# Tuning a minibinder against an Emticicia ferredoxin

The target was a ferredoxin from Emticicia, or possibly one domain of it: MIPQKYQACIDACADCIVACKDASTEDLKEDDIEMMARSIKLDHDCAAVCILAMQSMASDSELVKQICKLCVEVCTICAEECDKYDYMEQCKICSEACRKCAIECAKM

The starting design was a minibinder of 70 residues: QFQQEELQRIADKIVKDVDLEELRAALRRERARQRRRARNPRSPEDRRDARIFIAILNAFLRAVDRALAR

Folding the sequences together gives this model.
Amino acid sequence: MIPQKYQACIDACADCIVACKDASTEDLKEDDIEMMARSIKLDHDCAAVCILAMQSMASDSELVKQICKLCVEVCTICAEECDKYDYMEQCKICSEACRKCAIECAKM
Amino acid sequence: QFQQEELQRIADKIVKDVDLEELRAALRRERARQRRRARNPRSPEDRRDARIFIAILNAFLRAVDRALAR
């Protein structure tokens, strides 16, 4: 059973995971994938950290605070990279989801 | 995959202003848990997640050990 105090953060992490995976998939369709390489890598890193944050919150880990602080940093870095390509819909959505996730993770 | 240097910088930043001995103990407990998970994973994805978590925990442990050595 997931503690209610984590529910908003878990929901934000889940949304962020979906947005990051969608962004990385759509970015691979671009003509200049060399340009997108860092964004794609950060999308994967952000999704991985969000998954771990959700797992930590679901188990009420004694490390939730530390993992969520890592999630804030990685989501912020990912959002800043996505902002470079905000003329692309998937990057705009990813940046918004990452920033919302960082806000919720910062509350933990 | 995270750049090791960037992950380490973030871990160093996060561990400041905390009870370092208590944090080290908690990190070691979670690492043992994840090592058991990696040995008996429910799926290849479960093993991958455990290995990523161990890498993150090791970065935090290095940051804590460095801070305690001063």
């Amino acid at each position: 059973m997931i503690p209610q105090k984590y529910q908003a953060c878990i929901d934000a992490c889940a949304d962020c995971i979906v947005a990051c995976k969608d962004a990385s998939t759509e970015d691979l369709k671009e003509d200049d994938i060399e340009m997108m390489a860092r964004s794609i890598k950060l999308d994967h890193d952000c999704a991985a950290v969000c998954i771990l944050a959700m797992q930590s919150m679901a188990s009420d880990s004694e490390l939730v605070k530390q993992i969520c602080k890592l999630c804030v940093e990685v989501c912020t870095i990912c959002a800043e990279e996505c902002d470079k390509y905000d003329y692309m819909e998937q990057c705009k959505i990813c940046s918004e989801a990452c920033r919302k996730c960082a806000i919720e993770c910062a509350k933990m | 995959q995270f750049q090791q240097e960037e992950l380490q910088r973030i871990a160093d930043k996060i561990v400041k202003d905390v009870d370092l001995e208590e944090l080290r103990a908690a990190l070691r407990r979670e690492r043992a848990r994840q090592r058991r998970r990696a040995r008996n994973p429910r799926s290849p994805e479960d093993r991958r997640d455990a290995r990523i978590f161990i890498a993150i925990l090791n970065a935090f442990l290095r940051a804590v050990d460095r801070a305690l050595a001063r």

The site was mostly helical. The binder's three helices covered the target's hydrophobic L52, L63, I67 and L70, along with its polar Q55 and Q66 and charged E62, K69 and E73. The binder's N-terminal loop lay over target D45 and V49.

Every structure and outcome here came from prediction, and none was measured.

## Trial 1: Q3D

Binder Q3, in the N-terminal loop, only grazed target K41. Changing it to aspartate was predicted to strengthen binding, and the variant became the running best. D3 made no more contact than Q3 had, though its negative charge may have attracted the lysine from a distance.

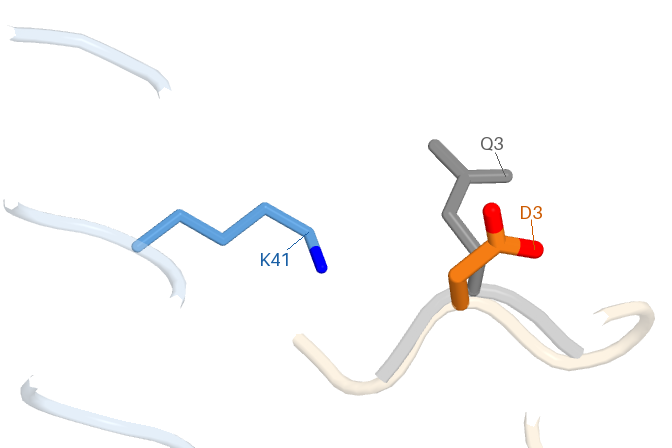
Q3D beside target K41, with the old side chain in gray, the new one in orange and the target residue in blue. Throughout, dashed lines are the polar contacts of just the one model drawn; a bond that most other predictions lack is treated as absent in the text.

## Trial 2: F2E and E30F

Binder F2 rested against target D45, V49 and V74, while E30, in the binder's second helix, lay against target L63. Exchanging their side chains scored far below the running best. The complex could no longer be modelled with confidence, and this trial alone could not separate the two changes.

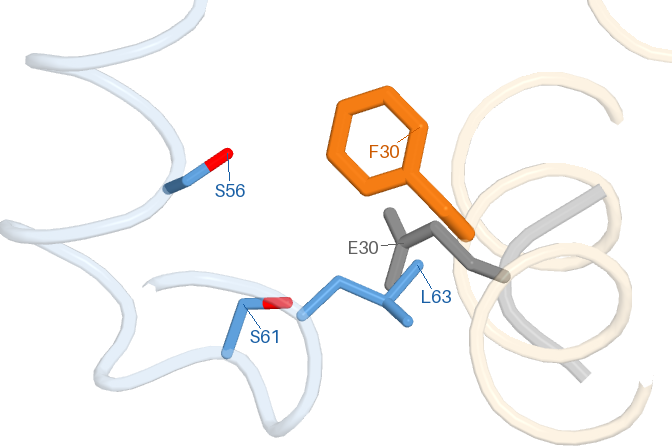
E30F laid onto the earlier pose, near target S56, S61 and L63.

## Trial 3: L23V

Binder L23, in the second helix, touched target Q66. With valine there, the design was expected to be a much weaker binder. No reliable placement emerged. Valine is shorter than leucine and less suited to helices, so it may have cost both reach and stability.

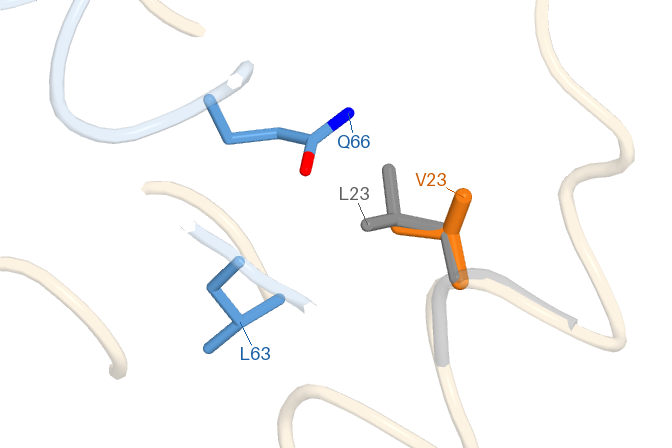
L23V superimposed on the earlier pose, with target L63 and Q66.

## Trial 4: F2E

This time glutamate replaced binder F2 alone, removing the ring that covered target D45, V49 and V74. The modelled interaction got much weaker, and the binding arrangement became uncertain. F2E was therefore sufficient for a loss like that in trial 2, probably because it gave up hydrophobic contact and put a negative charge beside the target's aspartate.

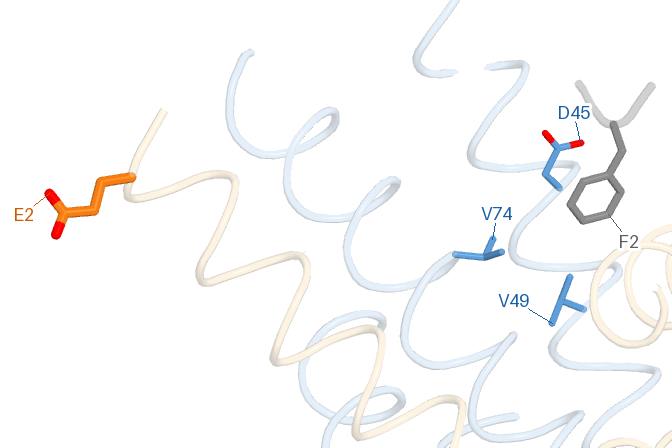
F2E laid onto the earlier pose, beside target D45, V49 and V74.

## Trial 5: I54V

Binder I54, in the third helix, had no consistent contact with the target. Trimming it to valine was predicted to weaken binding greatly, leaving no dependable model of the complex. The interface contacts did not explain this, though isoleucine may have supported the binder's own fold.

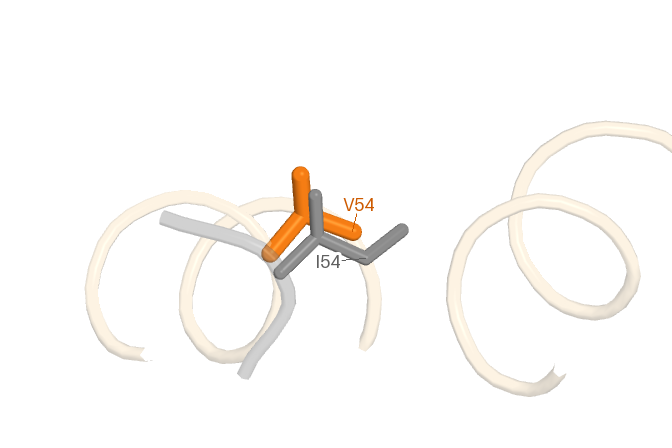
I54V, with no target residue near enough to be drawn.

## Trial 6: A26I and D49S

Binder A26, in the second helix, sat against target E62, and binder D49, in the third, hydrogen-bonded to target Q55. Enlarging the first to isoleucine and shrinking the second to serine scored far below the running best. The binder's position was unresolved. Crowding by isoleucine or serine's short reach could have been responsible.

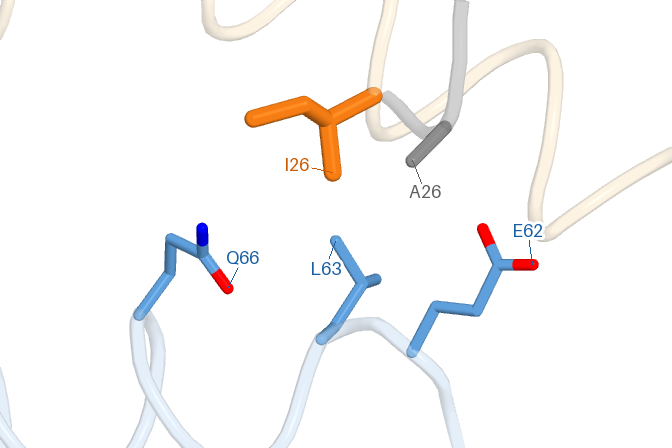
A26I with target E62, L63 and Q66.

## Trial 7: K13N and R37Y

Binder K13, in the first helix, lay against target E73 and formed a salt bridge with it. Binder R37, in the second, hydrogen-bonded to target Q55. With asparagine and tyrosine in their places, the modelled interaction got much weaker.

Neither new residue kept a consistent contact. Elsewhere, binder A26 reached target L63, binder I52 reached target A48, and binder F53 traded target I67 for I51. Those additions apparently could not make up for the lost polar links.

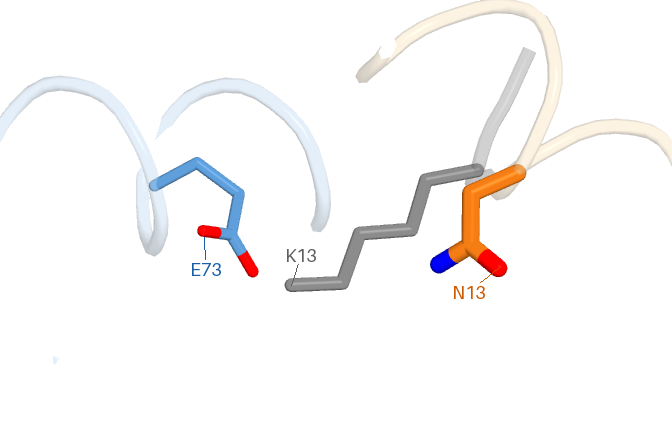
K13N beside target E73.

## Trial 8: F60L

Binder F60, in the third helix, leaned on target Q66. The leucine variant scored below the running best. It was modelled in a different pose, with L60 against target A14, I17 and M54, suggesting that the aromatic ring had helped hold the original arrangement.

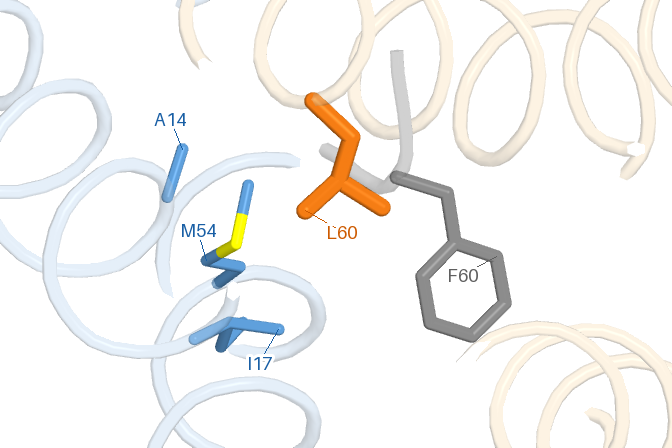
F60L with the old binder laid onto the new pose, near target A14, I17 and M54.

## Trial 9: I14F

Binder I14, in the first helix, nestled among target Q66, K69 and L70. Substituting phenylalanine was predicted to weaken binding sharply, and no trustworthy complex emerged. Both side chains are hydrophobic, so the likely problem was fitting a broad, rigid ring into that space.

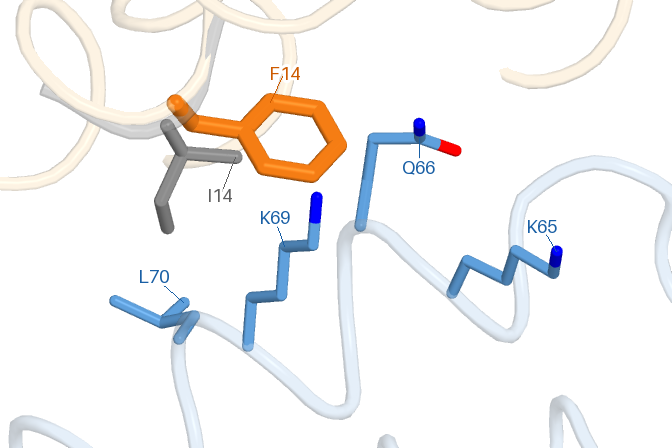
I14F superimposed on the earlier pose, with target K65, Q66, K69 and L70.

## Trial 10: D49E and F60Y

In the binder's third helix, D49 hydrogen-bonded to target Q55 and F60 touched target Q66. Lengthening the acid and adding a hydroxyl to the ring gave a design expected to be a much weaker binder. Its placement was uncertain. Either addition might have upset a close fit, despite the similar chemistry.

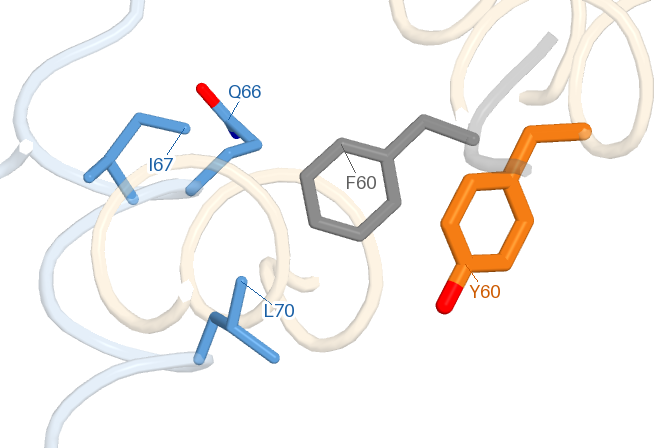
F60Y laid onto the earlier pose, beside target Q66, I67 and L70.

## Trial 11: I52Q

Binder I52, also in the third helix, met target L52. Glutamine at this position scored far below the running best, with no convincing bound arrangement. A polar amide was probably a poor partner for the target's leucine, whose side chain offers no hydrogen bonds.

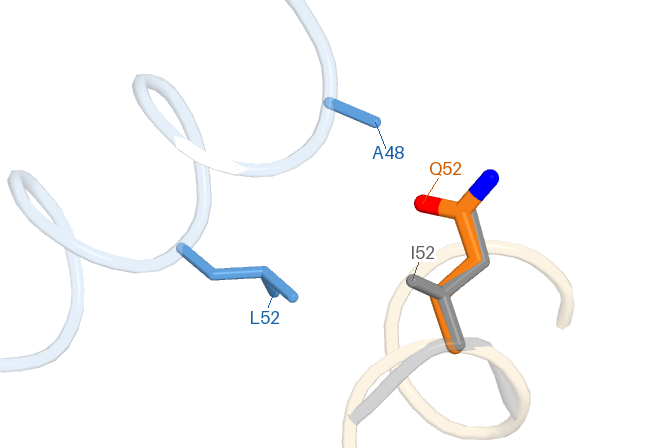
I52Q superimposed on the earlier pose, near target A48 and L52.

## Trial 12: Q1N and D12E

Binder Q1 brushed target K41 and D45, while D12, in the binder's first helix, had no regular target partner. Shortening the first to asparagine and lengthening the second to glutamate was predicted to strengthen binding. Both changes joined Q3D in the running best.

N1 made a backbone hydrogen bond to target K41, and E12 remained off the interface. The new bond may have helped, as may glutamate's greater preference for helices, but neither change was tested alone.

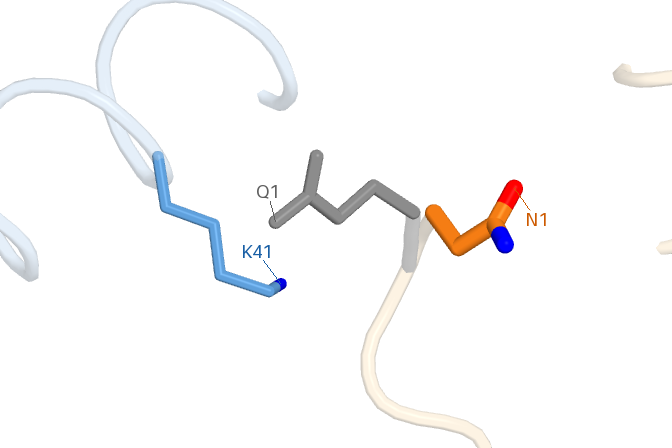
Q1N beside target K41.

## Trial 13: F2Y and L27A

Binder F2 covered target D45 and V49, and L27, in the binder's second helix, met target L63. With tyrosine and alanine substituted, the modelled interaction got far weaker. The binder could not be placed reliably. Alanine may have left the target's leucine uncovered, or tyrosine's hydroxyl may have fitted poorly.

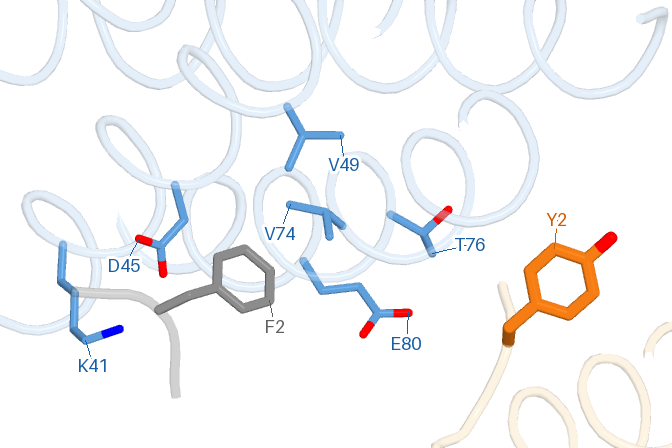
F2Y laid onto the earlier pose, with target residues including K41, D45, V49 and V74.

## Trial 14: E30D

Binder E30 lay along L63 in a target loop. Aspartate, with the same charge and one fewer carbon, was predicted to weaken binding severely. The geometry of the complex was left in doubt. Length or helix stability probably mattered here, since keeping the charge was not enough.

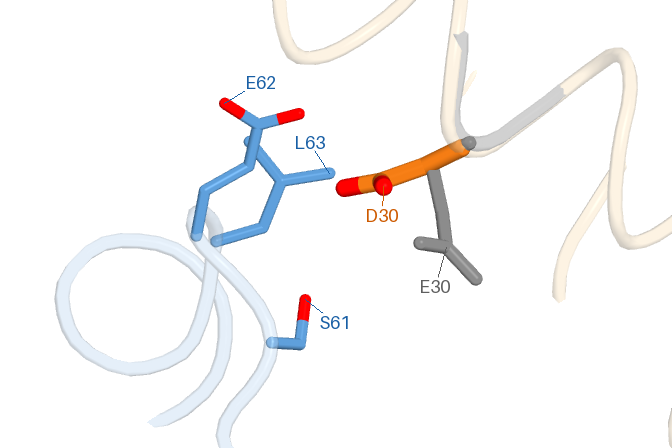
E30D superimposed on the earlier pose, beside target S61, E62 and L63.

## Trial 15: V18N

Binder V18, in the loop after the first helix, made only glancing contact with target Q66. The asparagine variant scored far above the running best and replaced it.

N18 hydrogen-bonded to target Q66, which valine's side chain could not do. Binder R33 also gained a salt bridge to target E62, while binder K13 lost its close packing against target E73 but kept their salt bridge. Giving the target's glutamine a polar partner likely helped, and may have settled the neighboring helix too.

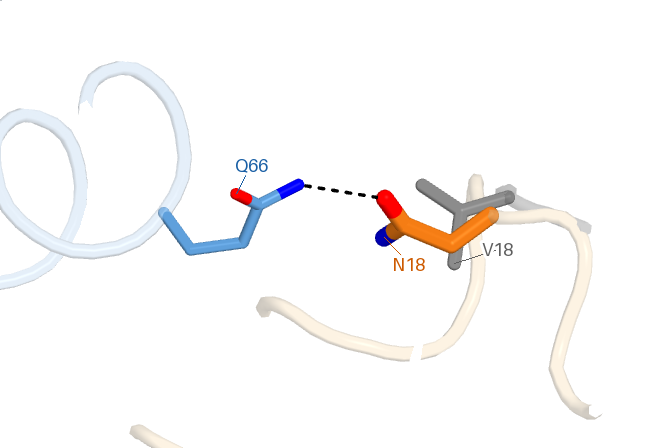
V18N beside target Q66.

## Trial 16: E6A

Binder E6, in the first helix, skimmed target I77. Alanine left predicted binding about the same, and the change was not kept. A6 had no lasting target contact, suggesting that this position contributed little to the interface.

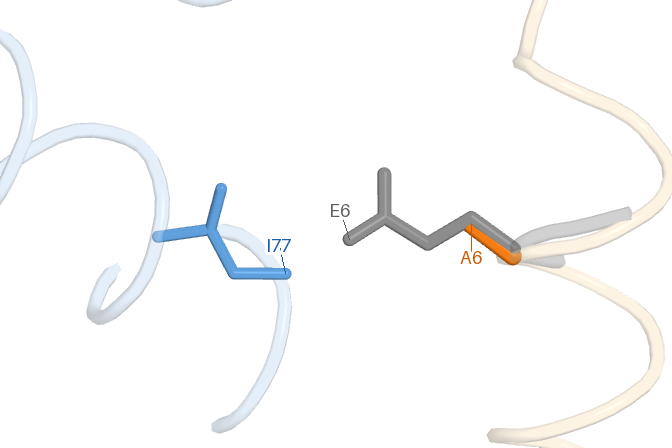
E6A near target I77.

## Trial 17: F2S and F53V

Binder F2 sat over target D45 and V49, and F53, in the binder's third helix, spanned target L52 and I67. With these rings reduced to serine and valine, the design was expected to be a much weaker binder.

S2 made no consistent contact, and V53 retained only target L52. Binder D3 gained a salt bridge to target K41, but the links from binder N1, R33 and R37 to target K41, E62 and Q55, respectively, disappeared. Together, the smaller side chains seem to have loosened the wider interface.

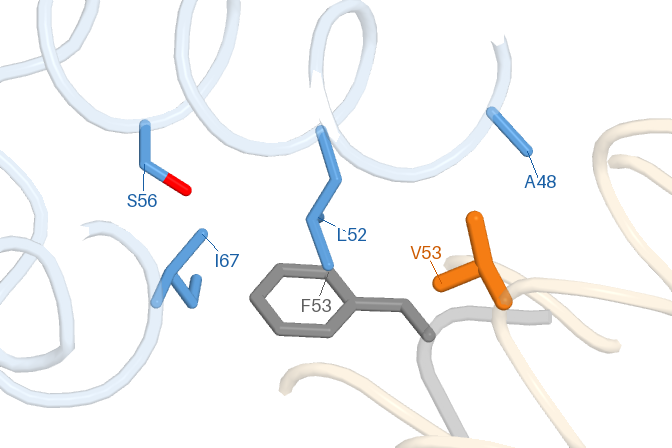
F53V with target A48, L52, S56 and I67.

## What this target wants from a binder

The overall best design came from trial 15. It carried Q1N, Q3D, D12E and V18N, had a confidently modelled interface, and was predicted to bind far more strongly than the start.

Its sequence was: NFDQEELQRIAEKIVKDNDLEELRAALRRERARQRRRARNPRSPEDRRDARIFIAILNAFLRAVDRALAR

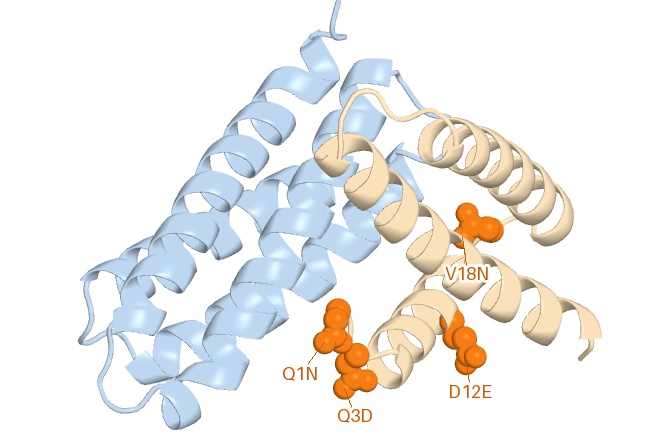
The final complex, with the target in pale blue, the binder in pale orange and side chains that differ from the start as orange spheres.

The predictions favored closely fitted hydrophobic side chains. Binder F2 covered target V49, binder L7, I10, I14, I56 and F60 surrounded target L70, and binder I52 and F53 met target L52. Single changes supported keeping phenylalanine at binder positions 2 and 60, isoleucine at 14 and 52, leucine at 23 and glutamate at 30.

Around that core, they favored matching polar partners, most clearly asparagine at binder position 18 for target Q66, along with aspartate at 3 near target K41. The best model also paired binder R29 and R33 with target E62, binder K13 with target E73, and binder R37 and D49 with target Q55, although their individual contributions were not isolated.

The predictions argued against putting an acid at binder position 2, an amide at 52 or a bulky ring at 14, and against shortening 23 or 30. Even away from the interface, trimming binder I54 carried a large predicted cost, so a conservative change was no guarantee of a small effect.